A nanobody at a tyrosine site on phosphoribosyl-ATP pyrophosphatase

A tyrosine stands where a loop runs into a helix in phosphoribosyl-ATP pyrophosphatase from a Rhodospirillaceae bacterium, the target here. The site around it includes lysines, a cluster of acidic side chains and some nonpolar helical surface. The binder is a nanobody. Every structure and every effect on binding described below is a computer prediction, with no measurement behind it.

Target sequence: MKHRLDELFDTIREKKSANPKISYTAKLLKSGTGTIAQKVGEEAVETIIEAVSGRQKQLVNESVDLLYHLMVLWVDSDIKLQNIWDEIDRRASKSGIEEKANRGEKKL

Starting nanobody: QVQLQESGGGLVQPGGSLRLSCAASGSGLKKYTFGWYRQPPGKQREWVATIDSDGDTDYADSVKGRFAISRDNAKNTVYLQMNDLKPEDTAVYYCNAERMLYNSWGQGTQVTVSS

Here is the predicted structure of the unmutated complex.
Amino acid sequence: MKHRLDELFDTIREKKSANPKISYTAKLLKSGTGTIAQKVGEEAVETIIEAVSGRQKQLVNESVDLLYHLMVLWVDSDIKLQNIWDEIDRRASKSGIEEKANRGEKKL
Amino acid sequence: QVQLQESGGGLVQPGGSLRLSCAASGSGLKKYTFGWYRQPPGKQREWVATIDSDGDTDYADSVKGRFAISRDNAKNTVYLQMNDLKPEDTAVYYCNAERMLYNSWGQGTQVTVSS
Repeated sequence: MKHRLDELFDTIREKKSANPKISYTAKLLKSGTGTIAQKVGEEAVETIIEAVSGRQKQLVNESVDLLYHLMVLWVDSDIKLQNIWDEIDRRASKSGIEEKANRGEKKL
Repeated sequence: QVQLQESGGGLVQPGGSLRLSCAASGSGLKKYTFGWYRQPPGKQREWVATIDSDGDTDYADSVKGRFAISRDNAKNTVYLQMNDLKPEDTAVYYCNAERMLYNSWGQGTQVTVSS
């Protein structure tokens, strides 16, 4: 069984060939990178607003919207979901990098 | 989840006009894309019109210039104004609400164009 995030990404990718007059995602994918990036920014602001307001349920909702639009941006840019996992794995597995002082730390 | 209820269908003469309403309930309605679809007798359901959360509209070629979709976010209602009706517009009309992963349908309202 696929992870829900993999299913979401595949669903968005399938929308590249869907009818933009019917499908929000198809219309967004056809609208160009600038429009897609603007939507990512809008959802990020909404996510921040709910976080600082303490509205946990609404924060979850806006987080899903943000994640969805970020995945649309990846599909638009021909980024595979595996590229994202590989970068996360590179950072997570760099215990051999050991916190070098001159590289600036990326704390988790 | 969104719940949808259509109304405003009926019998009308060719060349006449009719306005359909779709009452929506649920949360986050402003972010939904709404659409009208129709199912003519003995045929598959076909797309008619769409209005997105920004208010942008699109129409099937067969209804362009005759039909107008609109939304009133204060009333949570979507409308389909149908002008210059033709017998081929006879169908059950369905309201649809779509948002990313959600896809909801109303029960339909009958429109019959007959002399």

Residues are numbered sequentially along each chain, without an antibody numbering scheme. The tyrosine is the target's Tyr24. At the outset, the binder's Lys31 in CDR1 forms salt bridges with the target's Glu43, Glu46, Glu62 and Asp65. The binder's framework Trp47 and CDR2 meet the target loop bearing Lys21 and Ile22, while CDR3 lies against the helices. All edits are in the binder, and each mutant is compared with the parent, the best design up to that point.

The first mutant combines E98I and R99F in CDR3. Glu98 grazes the target's Tyr24, and Arg99 pairs with its Asp65. The result is a predicted gain, and this mutant becomes the parent. Ile98 packs against the target's Ser23 and Tyr24, and Phe99 against Tyr24, Asp65 and His69. Covering the tyrosine probably repays the lost salt bridge, although CDR2 contacts also shift and neither edit can be credited alone.

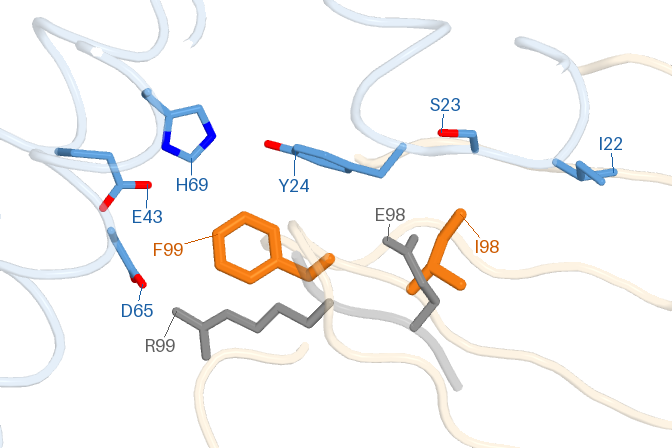
R99F and E98I near the target's Tyr24, Asp65 and His69, with old side chains gray, new ones orange and target residues blue. These views use one predicted model apiece and draw its polar contacts as dashes; the text counts only contacts that most of the models share.

T50S in CDR2 comes with L101R in CDR3. Thr50 hydrogen-bonds to the backbone of the target's Lys21, and Leu101 rests on its Thr11 and Tyr68. The mutant is far inferior by the score. It has no reliably modelled placement, so new contacts cannot be read. A charge in leucine's place is one plausible cause.

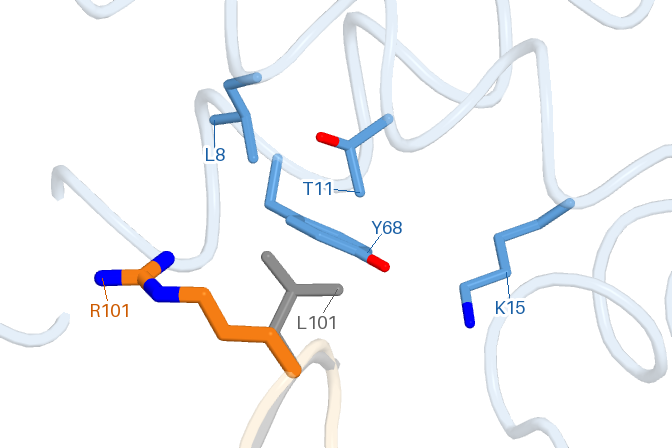
L101R with the target's Leu8, Thr11, Lys15 and Tyr68.

T33L and I98D alter CDR1 and CDR3. Thr33 only brushes the target's Tyr24, while Ile98 lies against Ser23 and Tyr24. A predicted gain follows, and both edits are kept. Leu33 now packs on those two target residues, and Asp98 hydrogen-bonds to the Tyr24 backbone. The pair seems to divide the work, one supplying nonpolar cover and the other a polar anchor.

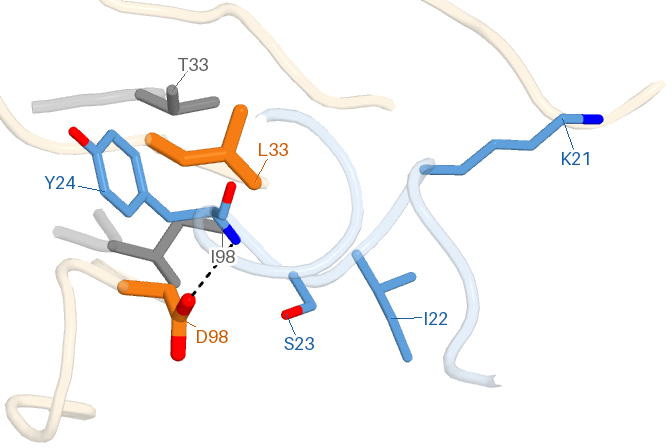
I98D and T33L beside the target's Ile22, Ser23 and Tyr24.

F99I replaces the ring that touches the target's Tyr24, Asp65 and His69. This mutant is inferior by the score. Ile99 makes only glancing contact with Tyr24, and the binder's Leu101 leaves the target's Tyr68. Hydrophobicity alone appears insufficient without the reach and flat face of phenylalanine.

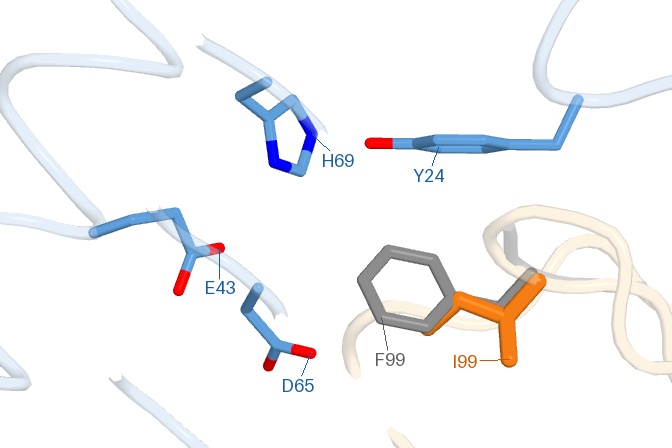
F99I among the target's Tyr24, Asp65 and His69.

L33R, D58P and F99W span all three CDRs. Leu33 covers the target's Ser23 and Tyr24, Asp58 grazes Lys21, and Phe99 touches Tyr24, Asp65 and His69. The predicted loss is large. Arg33 keeps Tyr24 and hydrogen-bonds to the target backbone at Pro20, Lys21 and Ser23; Pro58 packs on Lys21; Trp99 keeps Tyr24 and His69 but misses Asp65. The added bonds may not repay the cost of removing arginine from water, but no edit is isolated.

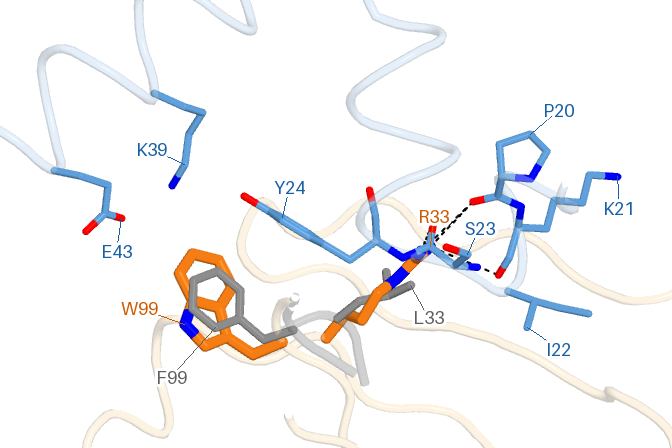
L33R and F99W with the target's Pro20, Lys21, Ser23 and Tyr24.

D98W exchanges the aspartate bonded to the target's Tyr24 backbone for a large aromatic. By the score, the mutant is much inferior. Trp98 packs on Ser23 and Tyr24, but that bond is gone. The binder's Leu33, Trp47 and Thr50 each lose a contact with the target loop, despite new contacts elsewhere, suggesting that the indole crowds its neighbours out of place.

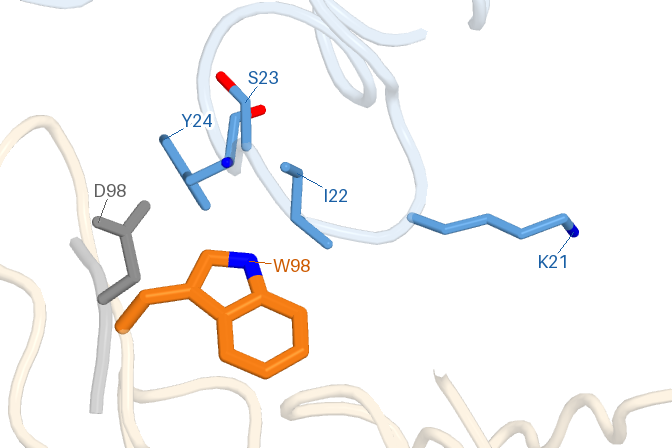
D98W against the target's Ile22, Ser23 and Tyr24.

Another mutant carries K30H, D58N and M100A. Lys30 has no steady partner, Asp58 skims the target's Lys21, and Met100 spreads over its Val64, Asp65, Tyr68 and His69. It proves superior by the score and becomes the parent. His30 remains without a partner, Asn58 packs on Lys21, and Ala100 touches only Tyr68. A smaller residue may let CDR3 settle more comfortably, though the three edits share the credit.

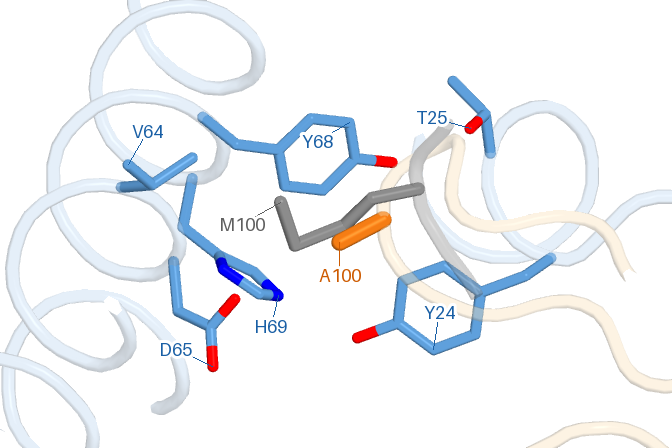
M100A facing the target's Val64, Asp65, Tyr68 and His69.

D54E lengthens a CDR2 side chain that has no lasting target contact in the parent. The score is essentially unchanged, and the parent stays. Glu54 finds no partner either, as might be expected of a conservative edit away from the contact surface.

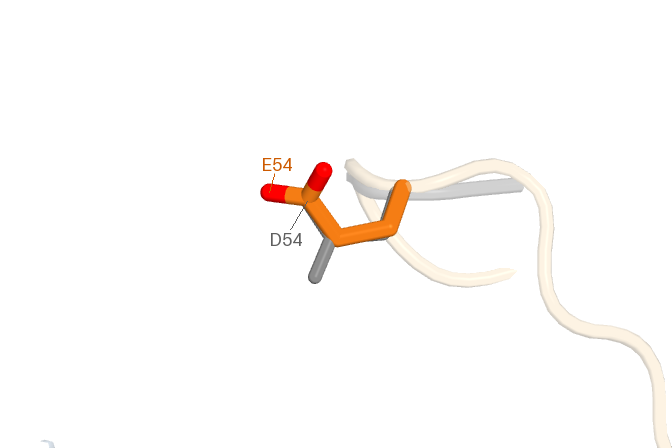
D54E, with no target residue close enough to be drawn.

Y32F removes a hydroxyl from a CDR1 residue that also lacks a steady partner. The predicted effect is neutral, and the edit is not kept. Phe32 stays clear of the target. The binder's Leu101 loses the target's Thr11, so that contact by itself seems to matter little.

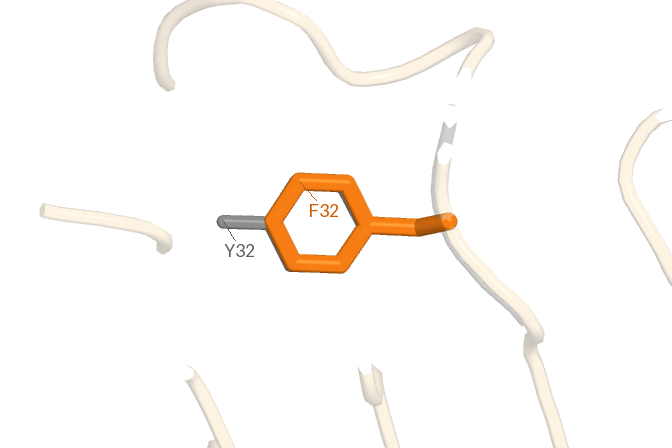
Y32F, with no target residue near enough to show.

D98N removes the charge from the side chain bonded to the target's Tyr24 backbone. A predicted loss results. Asn98 still makes the bond, and only the binder's Leu101 contact with the target's Thr11 disappears. The contacts explain little, but a carboxylate may be the stronger acceptor at the start of a helix, where backbone NH groups lie exposed.

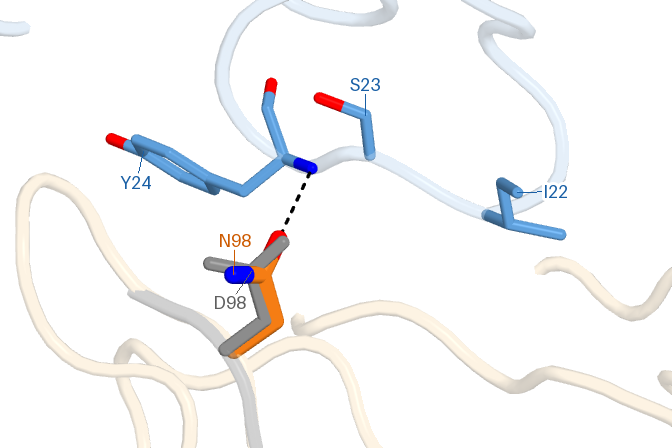
D98N beside the target's Ile22, Ser23 and Tyr24.

Y102L changes a CDR3 tyrosine that lightly touches the target's Asn61, Val64 and Asp65. The mutant is superior by the score and takes over as parent. Leu102 has no steady target contact, so no new interaction accounts for the gain. Perhaps an awkward marginal contact is relieved.

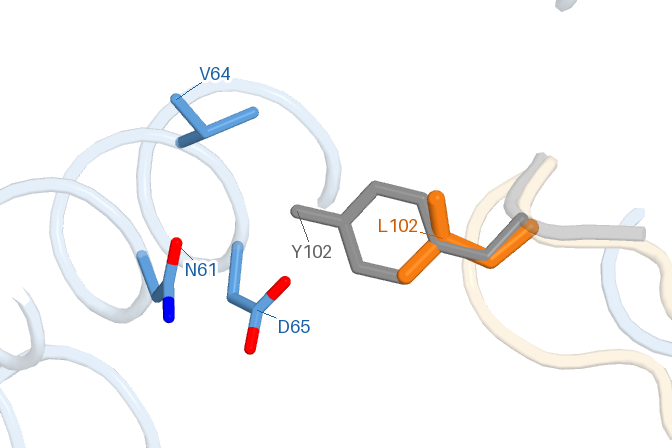
Y102L near the target's Asn61, Val64 and Asp65.

K31Y and L101F introduce two rings. Lys31 holds the target's four clustered acids, and Leu101 lies on its Thr11 and Tyr68. Together the edits bring a large predicted loss. Tyr31 merely skims the target's Tyr24, Lys39, Glu42 and Glu46, while Phe101 packs on Leu8, Val64 and Tyr68. Depriving the acids of their positive partner is the likeliest cause, though it is not tested separately.

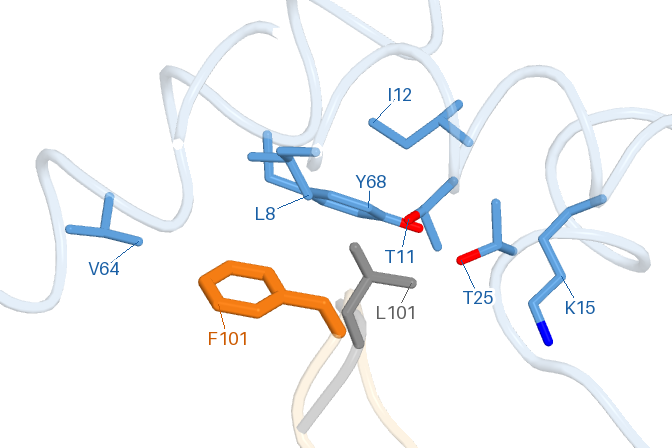
L101F among the target's Leu8, Thr11, Val64 and Tyr68.

L33Y, T50V and D98R all face the target's loop. Leu33 covers its Ile22, Ser23 and Tyr24, while Thr50 and Asp98 bond to the backbone at Lys21 and Tyr24, respectively. The score puts this mutant far below the parent. Tyr33 packs on the target's Tyr24 and Lys27, Val50 barely reaches Lys21, and Arg98 grazes Ile22 and Tyr24. Both backbone bonds vanish, which probably loosens the hold on the loop.

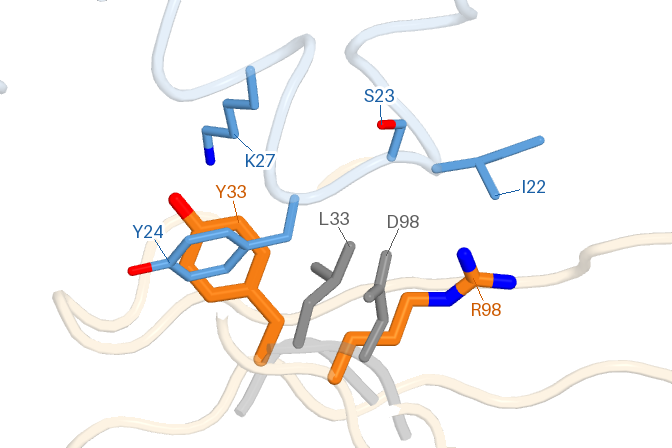
L33Y and D98R with the target's Ile22, Ser23, Tyr24 and Lys27.

A100V adds two methyl groups to the alanine resting on the target's Tyr68. The mutant is inferior by the score. Val100 reaches nothing beyond Tyr68, and the binder's Leu101 slips off the target's Thr11. Even this modest bulk may hinder the seating of CDR3.

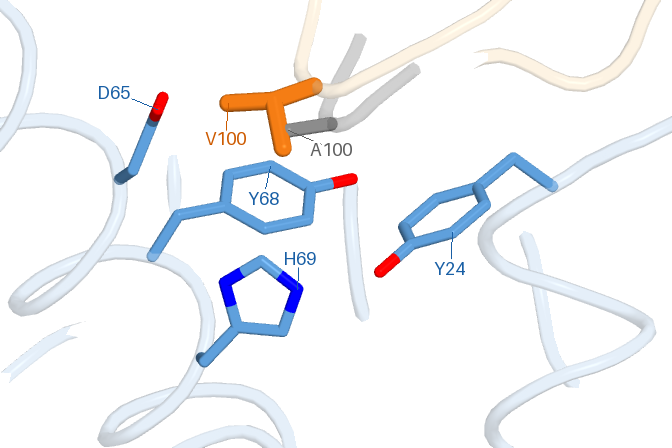
A100V near the target's Tyr24, Asp65, Tyr68 and His69.

N58G, F99W and L101M come together. Asn58 lies on the target's Lys21, Phe99 on Tyr24, Asp65 and His69, and Leu101 on Thr11 and Tyr68. The outcome is a predicted loss. Gly58 scarcely meets Lys21, Met101 keeps leucine's partners, and Trp99 adds the target's Glu43 to those of phenylalanine. The binder's Lys31 loses its bridge to Asp65, possibly because the larger ring intrudes on the acidic cluster.

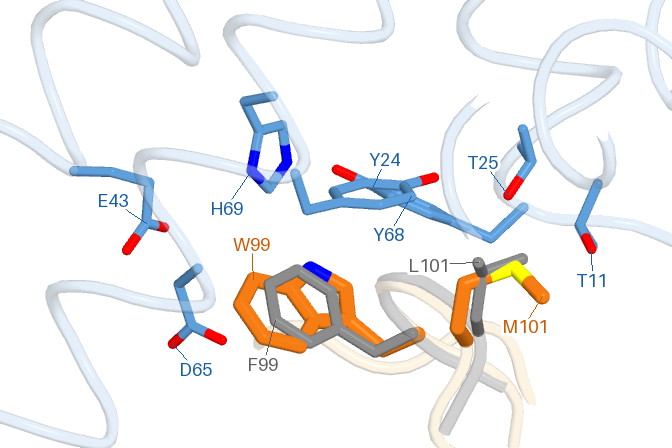
L101M and F99W with the target's Thr11, Tyr24, Glu43, Asp65 and Tyr68.

F99S and L101Q make two CDR3 residues polar: Phe99, set against the target's Tyr24, Asp65 and His69, and Leu101, against Thr11 and Tyr68. Predicted binding suffers a large loss. Ser99 hardly touches Tyr24, and Gln101 packs on the target's Leu8 and Tyr68. A new backbone hydrogen bond from the binder's Ala100 to Tyr68 apparently cannot replace the nonpolar packing.

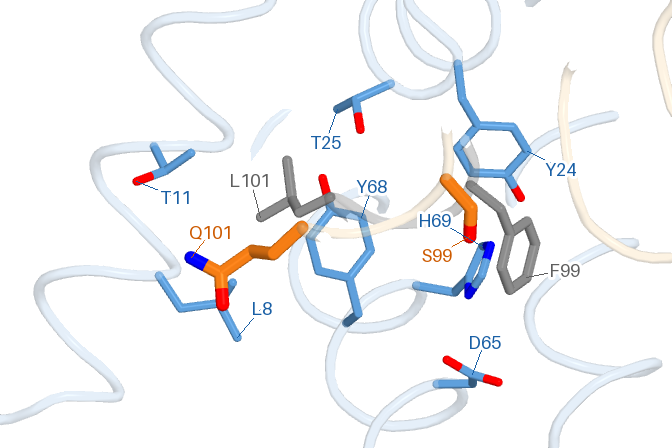
L101Q and F99S with the target's Leu8, Tyr24, Tyr68 and His69.

N58Q and A100W enlarge the residues touching the target's Lys21 and Tyr68, respectively. This mutant is far inferior by the score. Gln58 only brushes Lys21. Trp100 reaches the target's Leu8, Tyr24, Val64 and Tyr68, while the binder's Leu101 loses both its partners. The indole probably wins its contacts by displacing its neighbour, and new CDR2 bonds to the target's Lys39 do not compensate.

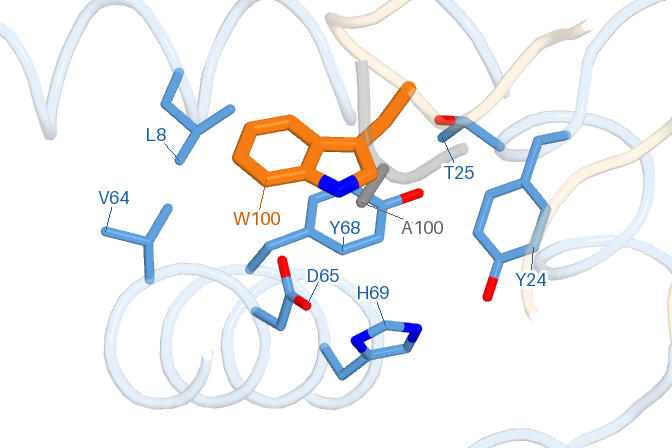
A100W among the target's Leu8, Tyr24, Val64 and Tyr68.

A100R puts a long cation in place of the alanine on the target's Tyr68. The prediction is a large loss. Arg100 packs on the target's Tyr24, Asp65, Tyr68 and His69 and forms salt bridges with Glu43 and Asp65. However, the binder's Lys31 loses Glu43, and its Leu33 and Asp52 each give up some packing. The arginine seems to overfill the space and compete for acids that already have a partner.

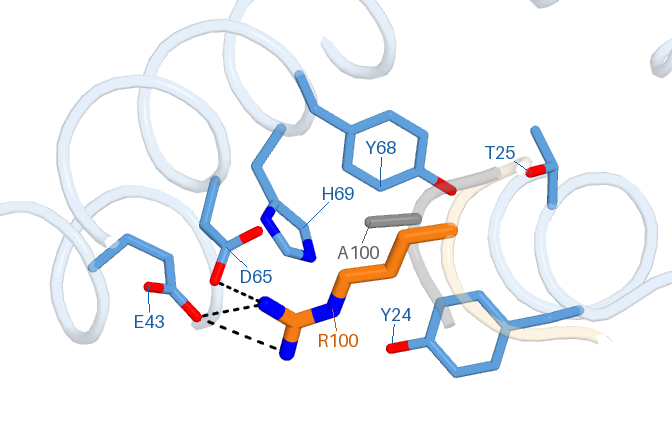
A100R with the target's Tyr24, Glu43, Asp65 and Tyr68.

The best design overall is the parent established by Y102L. Relative to the start it carries K30H, T33L, D58N, E98D, R99F, M100A and Y102L. It is far superior by the score, and its interface is predicted with confidence.

Final nanobody: QVQLQESGGGLVQPGGSLRLSCAASGSGLHKYLFGWYRQPPGKQREWVATIDSDGDTNYADSVKGRFAISRDNAKNTVYLQMNDLKPEDTAVYYCNADFALLNSWGQGTQVTVSS

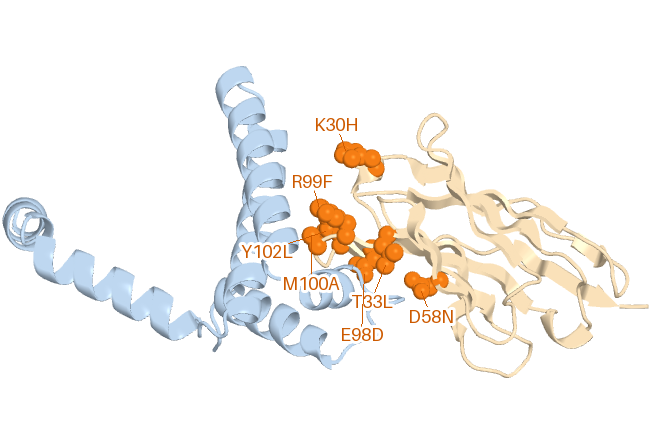
The whole final complex, with the target pale blue, the binder pale orange and side chains that differ from the start as orange spheres.

The predictions favor a binder that surrounds the target's Tyr24, with leucine at position 33, phenylalanine at 99 and a short acid, Asp98, bonded to the backbone. They favor keeping the binder's Lys31 in the acidic cluster, its Trp47, Thr50 and Asn58 along the Lys21 loop, and its Asp52 paired with Lys27. Against the target's Tyr68, they prefer a small Ala100 followed by a nonpolar Leu101. Support is most direct at binder positions 98, 99 and 100, where single edits are compared. Leucine is preferred to tyrosine at 102, while conservative edits at 32 and 54 make little difference.

The predictions disfavor bulk at binder positions 98 and 100, a neutral amide at 98, loss of the ring at 99, and a second cation at 100 competing for the acids. Added contacts appear to be of little use on this target when they displace ones already well made.